Scientist: The target is a protein from Spiruromorpha with a cytosolic fatty-acid binding domain: MKLNFSWLSSLLLLTLPYVLPTNFKKLPSVFFGKYTLKKSINLDEYLTARGYKWFTRRLILIASVTKIIREAASGLPSRYDMETLTWKKNVLYTDFTLGTSFLSSHLEDGLFNVTIDICEDGTVMTENVIRLENPEDNEMFRYTREDDYLIMRTTWKGVNAAGFYRKVCSYDRNNYAEFC

The starting design is a 67-residue minibinder: QEIEYPYDSPLVQKLESLIANNPDDLEDLFDDDDDPDDFPDDSEISGAIAKLRNRMISLLRELERQR

Co-folded model of the target and the binder:
Amino acid sequence: MKLNFSWLSSLLLLTLPYVLPTNFKKLPSVFFGKYTLKKSINLDEYLTARGYKWFTRRLILIASVTKIIREAASGLPSRYDMETLTWKKNVLYTDFTLGTSFLSSHLEDGLFNVTIDICEDGTVMTENVIRLENPEDNEMFRYTREDDYLIMRTTWKGVNAAGFYRKVCSYDRNNYAEFC
Amino acid sequence: QEIEYPYDSPLVQKLESLIANNPDDLEDLFDDDDDPDDFPDDSEISGAIAKLRNRMISLLRELERQR
Repeated sequence: MKLNFSWLSSLLLLTLPYVLPTNFKKLPSVFFGKYTLKKSINLDEYLTARGYKWFTRRLILIASVTKIIREAASGLPSRYDMETLTWKKNVLYTDFTLGTSFLSSHLEDGLFNVTIDICEDGTVMTENVIRLENPEDNEMFRYTREDDYLIMRTTWKGVNAAGFYRKVCSYDRNNYAEFC
Repeated sequence: QEIEYPYDSPLVQKLESLIANNPDDLEDLFDDDDDPDDFPDDSEISGAIAKLRNRMISLLRELERQR
């Protein structure tokens, strides 16, 4: 049996539309930044509904939390990195595209199927986190930008919780200006 | 309930220091019941871990009184 190079070239041409990158969604640059938690609403109630015990809740309630959203360090177009940094655990989503799921750790133990996406009008970034071994444990976090804040909201078993993360700005001493 | 960050309290700084100085012990600390009055003196846990847990519980209770 001989493979015809011309036939292989024709087959490749027929598959080109299916091989080309189709990731057209872009995360609005207003979401890019480093943010630190400054205020939470109903966090203790939310953690109680998630089943956390007293000691763990007390520690989470006083913990420093930083979120970073940026274009991917890889430099690939339409790819992003997102980090959540805490005392106990760091969660790093690297080189992801919008609307496509990937496997990752999260703040809770276990393996999760995560999807980051953007709404039609570009104002809400979503984080859907689905526990792989128990998909009934799934949660949607909704992020908006308001002034210098990134606001994360979620609802779990009727508890509406929010986190207000303020953008960390650099200071340019040569120009006496704050850059965000 | 609304909470502001960071807590500007010497108690929080002490809790952060205890956590930073005992990173390998954190999982053992989370093995307790959900009621602070029910934290037992567990002879199956090392004496050092039990002392660390009791110090942290005392600091957390004091912090709650201040809030």

Where do they meet?

Colleague: The binder's first strand pairs with the target's strand around K38 to S40. Its helices and an acidic loop surround the target's helical W54, F55, L59 and I62, with basic K53, R57, R58 and K88 nearby. Every structure and outcome here is a computed prediction, with no assay behind it.

Scientist: Each trial starts from the best design so far, the parent. Take F30V with L60Y. Binder F30 touches target T56, L59 and K88; L60, in helix 3, touches target W54, F55, R58 and L59. An upgrade?

Colleague: No, a predicted downgrade, with no reliable pose. Valine may underfill its space, or tyrosine may crowd its neighbors.

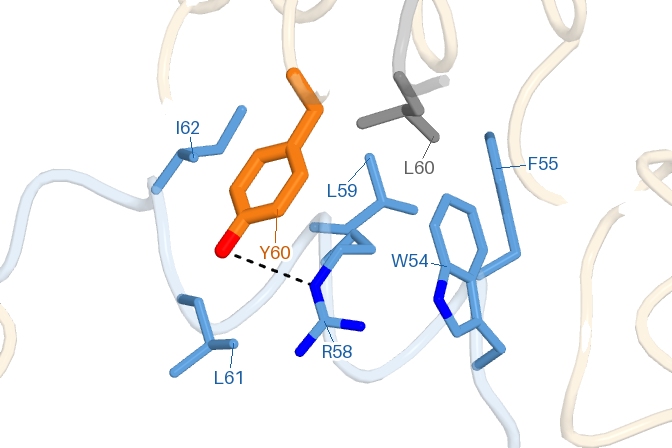
L60Y beside target W54, F55, R58 and L59, with the old side chain gray, the new orange and target residues blue. Only one of the repeated predictions is pictured each time, with dashes for its possible hydrogen bonds; some don't hold up in repeat predictions, and the text doesn't count them.

Scientist: Now E2D, L15W and D34N. Binder E2 pairs with target K39, L15 touches target I62, and D34 contacts target K53, W54 and R57. Where does this variant land?

Colleague: Far below the parent in predicted binding, with its placement uncertain. Aspartate may fall short of the lysine, or tryptophan may be too bulky.

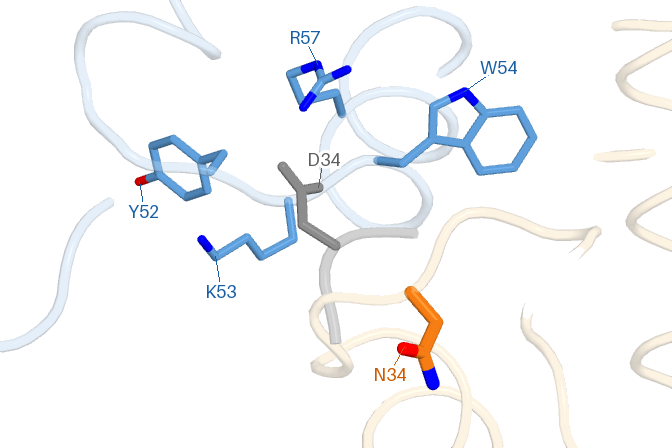
D34N near target K53, W54 and R57.

Scientist: L15E and L29F replace helical leucines touching target I62 and F55, respectively. Would you expect them to help engagement?

Colleague: No, they should hinder it greatly, and no convincing pose emerges. Putting a charge against isoleucine is a plausible cost.

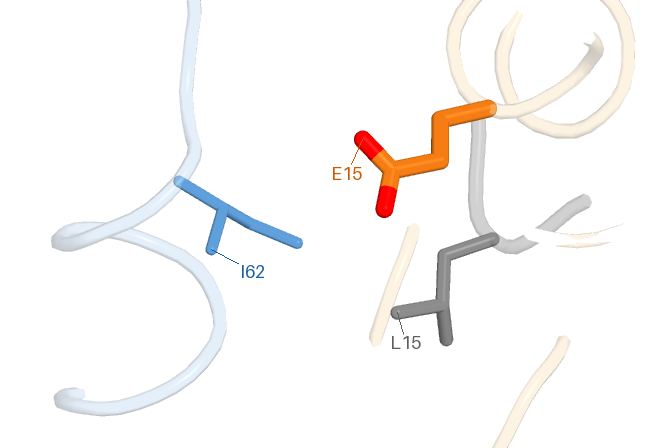
L15E near target I62, with the variant overlaid on the parent's pose.

Scientist: Consider I19M, L29A and E64R. The old residues touch target W87, F55 and R58, respectively, E64 through a salt bridge. Stronger binder, weaker or no change?

Colleague: Weaker, as predicted, with no dependable pose. Arginine probably repels target R58, and alanine offers less hydrophobic surface.

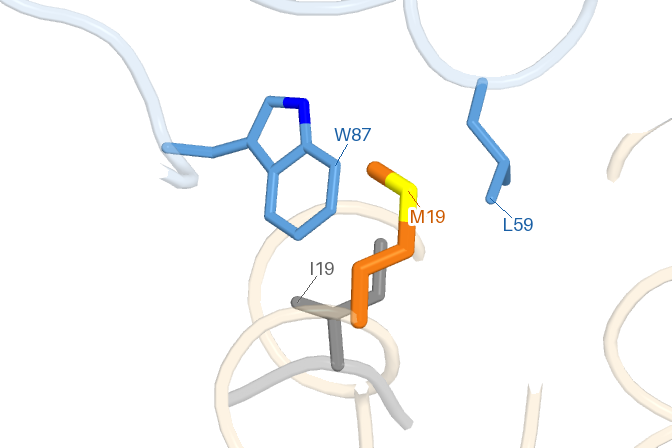
I19M near target L59 and W87.

Scientist: What about L29I, D33E and L60K? Binder L29 touches target F55, loop residue D33 grazes target K53, and L60 lies against the target's W54 to L59 patch. An upgrade?

Colleague: No, a large predicted downgrade, without a settled pose. Lysine is my suspect, bringing positive charge to a hydrophobic patch beside target R58.

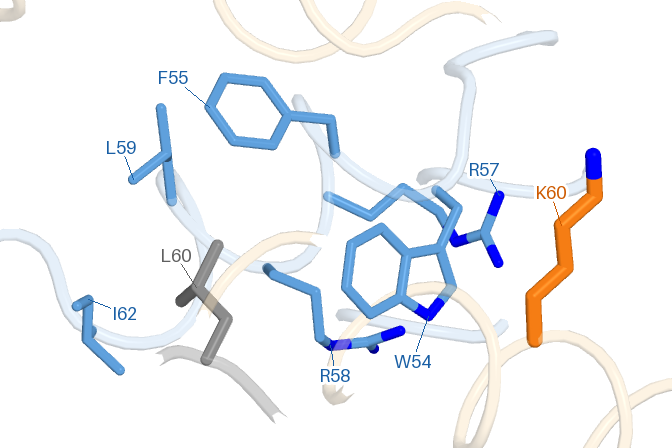
L60K beside target W54, F55, R58 and L59, with the variant overlaid on the parent's pose.

Scientist: Try I3L and M56Q. Binder I3 pairs its backbone with target S40 and touches target L61; M56 rests on target F55 and L59. Where do they land?

Colleague: Far below the parent in the prediction, with no trustworthy pose. Leucine favors strands less than isoleucine, and glutamine may be too polar here.

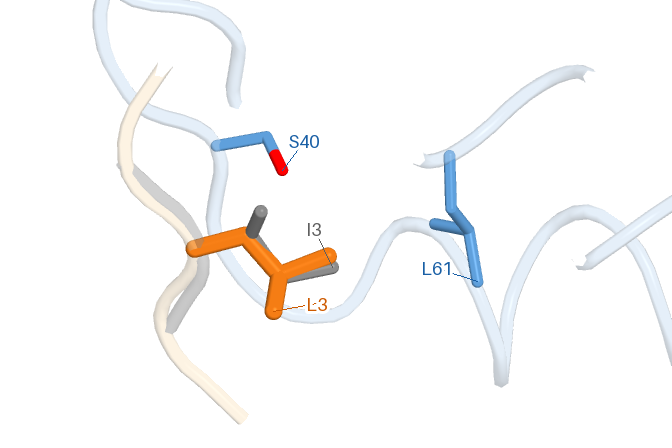
I3L near target S40 and L61.

Scientist: Next are Y5L and D33W. Binder Y5 lies along target L37 to S40 and L61, making hydrogen bonds; D33 just brushes target K53. Should these help?

Colleague: No, they should hinder engagement severely, and the pose is unresolved. Leucine lacks a hydrogen-bonding ring, which may matter, though tryptophan could also disturb the loop.

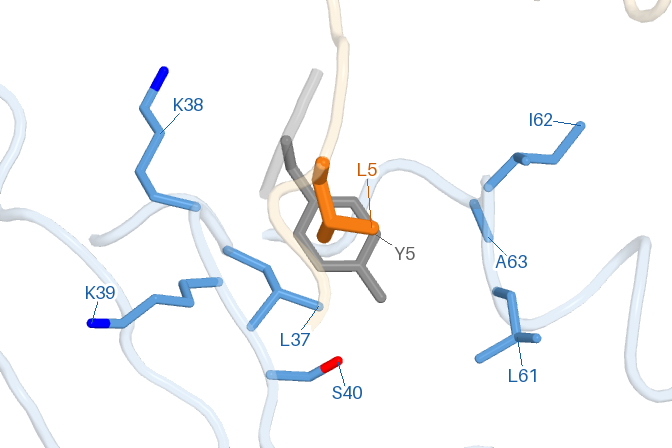
Y5L beside target L37 to S40 and L61.

Scientist: E2R changes the salt-bridge partner of target K39, and M56L changes a residue touching target F55 and L59. Stronger, weaker or unchanged?

Colleague: Much weaker in the prediction, with no credible pose. Arginine presumably repels the lysine, and leucine may fit less well than flexible methionine.

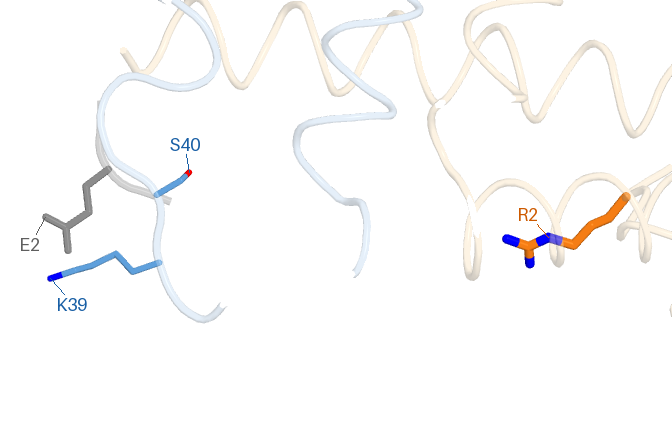
E2R near target K39 and S40, with the variant overlaid on the parent's pose.

Scientist: Now I3Y and F30L. Binder I3 contacts target S40 and L61; F30, in helix 2, contacts target T56, L59 and K88. Is this an upgrade?

Colleague: Yes, a predicted upgrade, and the new parent. Y3 keeps the strand pairing and adds a hydrogen bond to target L61's backbone. L30 touches target F55 and T56, and binder Y7 reaches target A63 and S64, though D34 loses contacts. A better-anchored strand or leucine's fit could explain it.

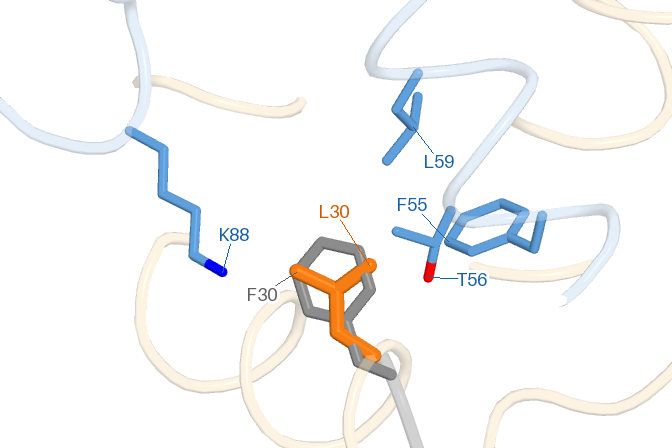
F30L near target F55, T56, L59 and K88.

Scientist: Then I19L and L30P. Binder I19 touches target W87, and L30 touches target F55 and T56. Where does this land?

Colleague: Below the parent, by prediction. L19 still reaches target W87, but P30 makes no lasting contact, and binder D33 loses target K53 and F55. Proline probably distorts the helix and adjoining loop.

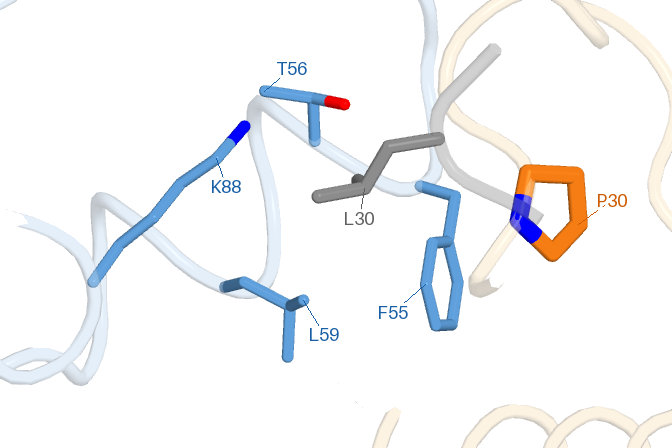
L30P near target F55, T56, L59 and K88.

Scientist: Take Y5H and L29I. Binder Y5 spans target L37 to S40, L61 and I62; L29 touches target F55. Would you expect help?

Colleague: Yes, they should help, and both carry forward. H5 retains most contacts and hydrogen-bonds to target S40 and the backbone of L61, while I29 still touches target F55. A smaller polar ring may fit well, though the contacts change too little to explain much.

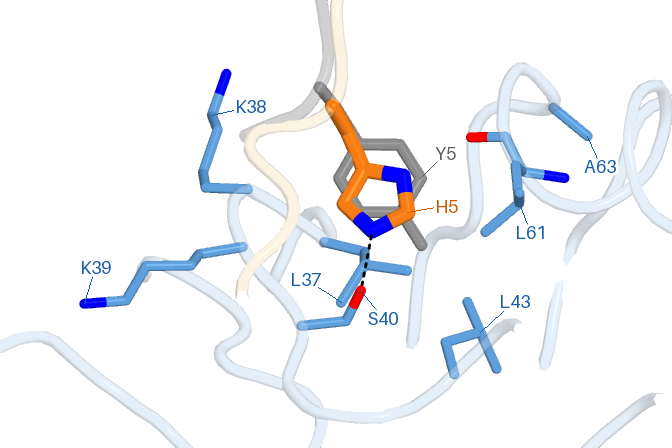
Y5H beside target L37 to S40 and L61.

Scientist: How about Q1H and L60V? Binder Q1 pairs its backbone with target N42; L60 touches target W54, F55, R58 and L59. Stronger, weaker or unchanged?

Colleague: A weaker predicted binder. H1 gains a hydrogen bond to target E45, but V60 no longer reaches target F55 or L59. That lost packing probably outweighs the exposed bond.

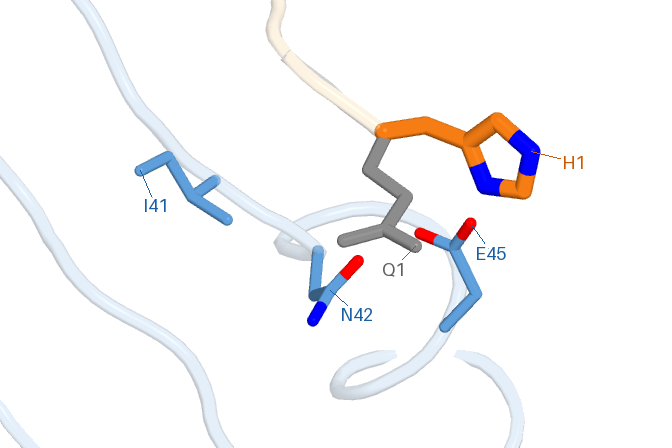
Q1H near target I41, N42 and E45.

Scientist: Next, L30F and M56E. Binder L30 rests on target F55 and T56, and M56 on target F55 and L59. An upgrade?

Colleague: No, a steep predicted downgrade, with no clear pose. Phenylalanine was tolerated in the starting design, so I suspect glutamate's charge against hydrophobic side chains.

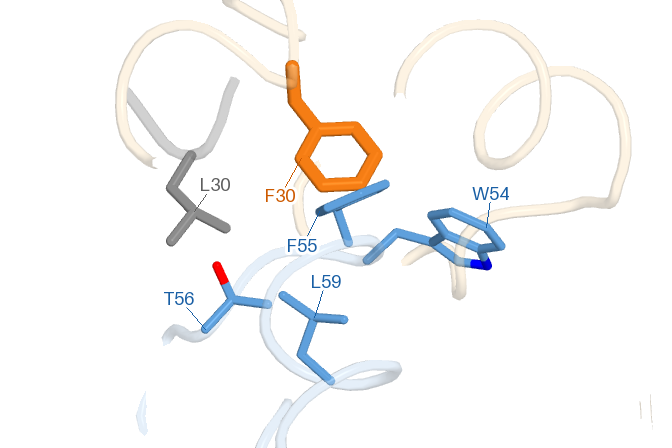
L30F near target F55, T56 and L59, with the variant overlaid on the parent's pose.

Scientist: Consider E27D and D34F. Binder E27, in helix 2, has no persistent target contact, and D34 now only skims target K53 and W54. Where do they land?

Colleague: Above the parent in predicted binding, so both stay. D27 forms a salt bridge with target K88. F34 packs against target W54 and F55 and hydrogen-bonds to both, backbone to backbone, while binder D33 gains contact with target T56. The aromatic packing may secure the loop, but the swaps share the credit.

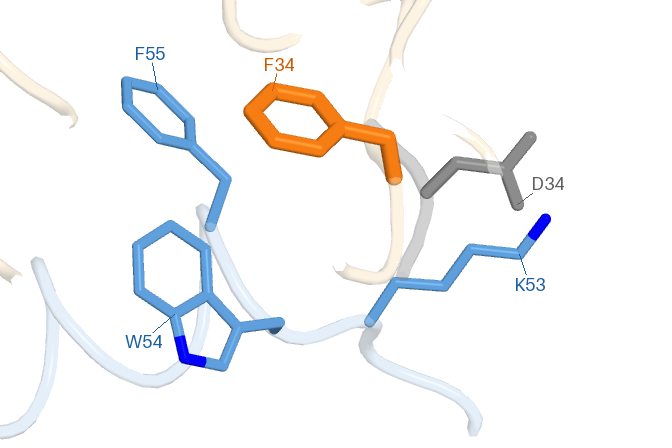
D34F beside target K53, W54 and F55.

Scientist: Now E2D, Y3F and L60N. Binder E2 contacts target K39 and I41, Y3 contacts target S40 and L61, and L60 covers the target's W54 to L59 patch. Should engagement improve?

Colleague: No, it should suffer badly, and the placement is unreliable. Asparagine may be too small and polar for that patch; shortening the acid or removing the hydroxyl could contribute.

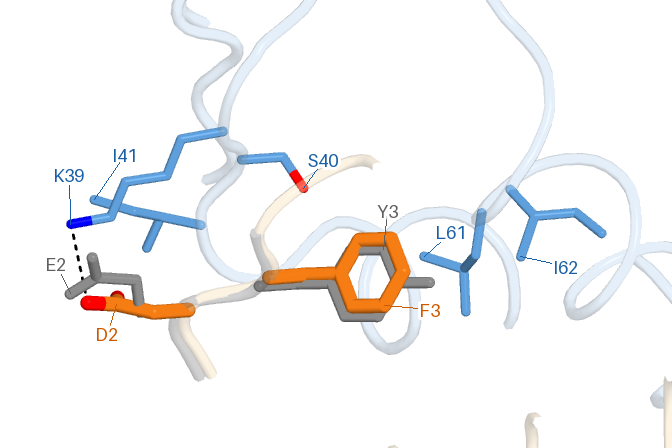
Y3F and E2D near target K39, S40, I41 and L61.

Scientist: Try D33Y and R61Q. Binder D33 now hydrogen-bonds to the backbone of target K53, F55 and T56, and to T56's side chain; R61 touches target W54. Stronger, weaker or unchanged?

Colleague: Far weaker, as modelled. Neither new residue holds a contact, and the binder shifts, losing contacts with target F55, I62 and W87 while Y3 meets target N42 to D44. Aspartate probably caps the start of the target's helix, which tyrosine cannot readily do.

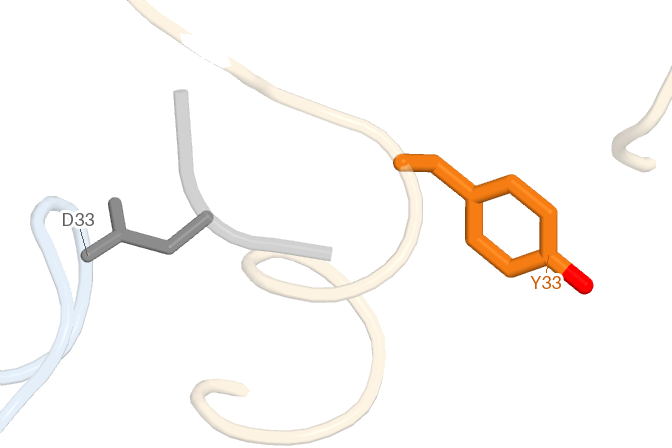
D33Y, with the parent overlaid on the new pose and no target residue near enough to draw.

Scientist: Take I29L, D35E and E64D. Binder I29 touches target F55; D35 contacts target K53, W54 and R57; E64 touches target W54 and pairs with R58. An upgrade?

Colleague: Yes, a predicted upgrade, and all three stay. L29 keeps target F55, which binder L26 now also touches. D64 retains the salt bridge but loses target W54, and E35 keeps only target K53. The contacts don't readily explain the gain.

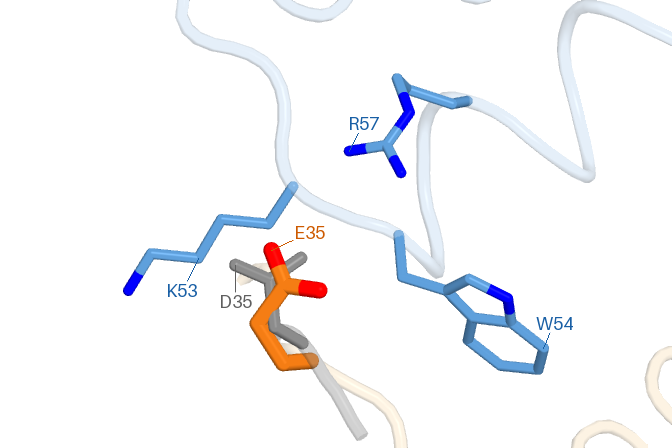
D35E near target K53, W54 and R57.

Scientist: Which design is best overall?

Colleague: That last one, predicted to bind far better than the start, with a confidently modelled interface. It carries I3Y, Y5H, E27D, F30L, D34F, D35E and E64D, although D27's salt bridge does not persist. Its sequence is: QEYEHPYDSPLVQKLESLIANNPDDLDDLLDDDFEPDDFPDDSEISGAIAKLRNRMISLLRELDRQR

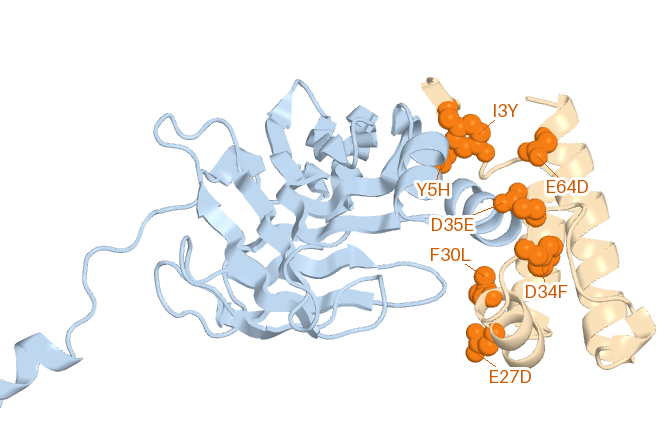
The final complex, with the target pale blue, the binder pale orange and side chains differing from the start as orange spheres.

Scientist: So what does this target want?

Colleague: The predictions favor a strand paired along target K38 to N42, with glutamate at binder position 2 facing target K39, tyrosine at 3 and a hydrogen-bonding ring at 5, best histidine.

They also favor hydrophobic cover for target W54, F55 and L59: leucine at binder positions 30 and 60, methionine at 56, phenylalanine at 34, and leucine or isoleucine at 29. Binder L15 and I19 extend that cover to target I62 and W87. At the edges, they favor aspartate at binder position 33 against the target's helix backbone, and an acid at 64 facing target R58.

Since swaps always come in groups, individual preferences remain inferences. The predictions argue against polar or charged residues at binder positions 15, 56 and 60, resizing L60, proline at 30, bulky rings at 33, and positive charges facing target K39 or R58.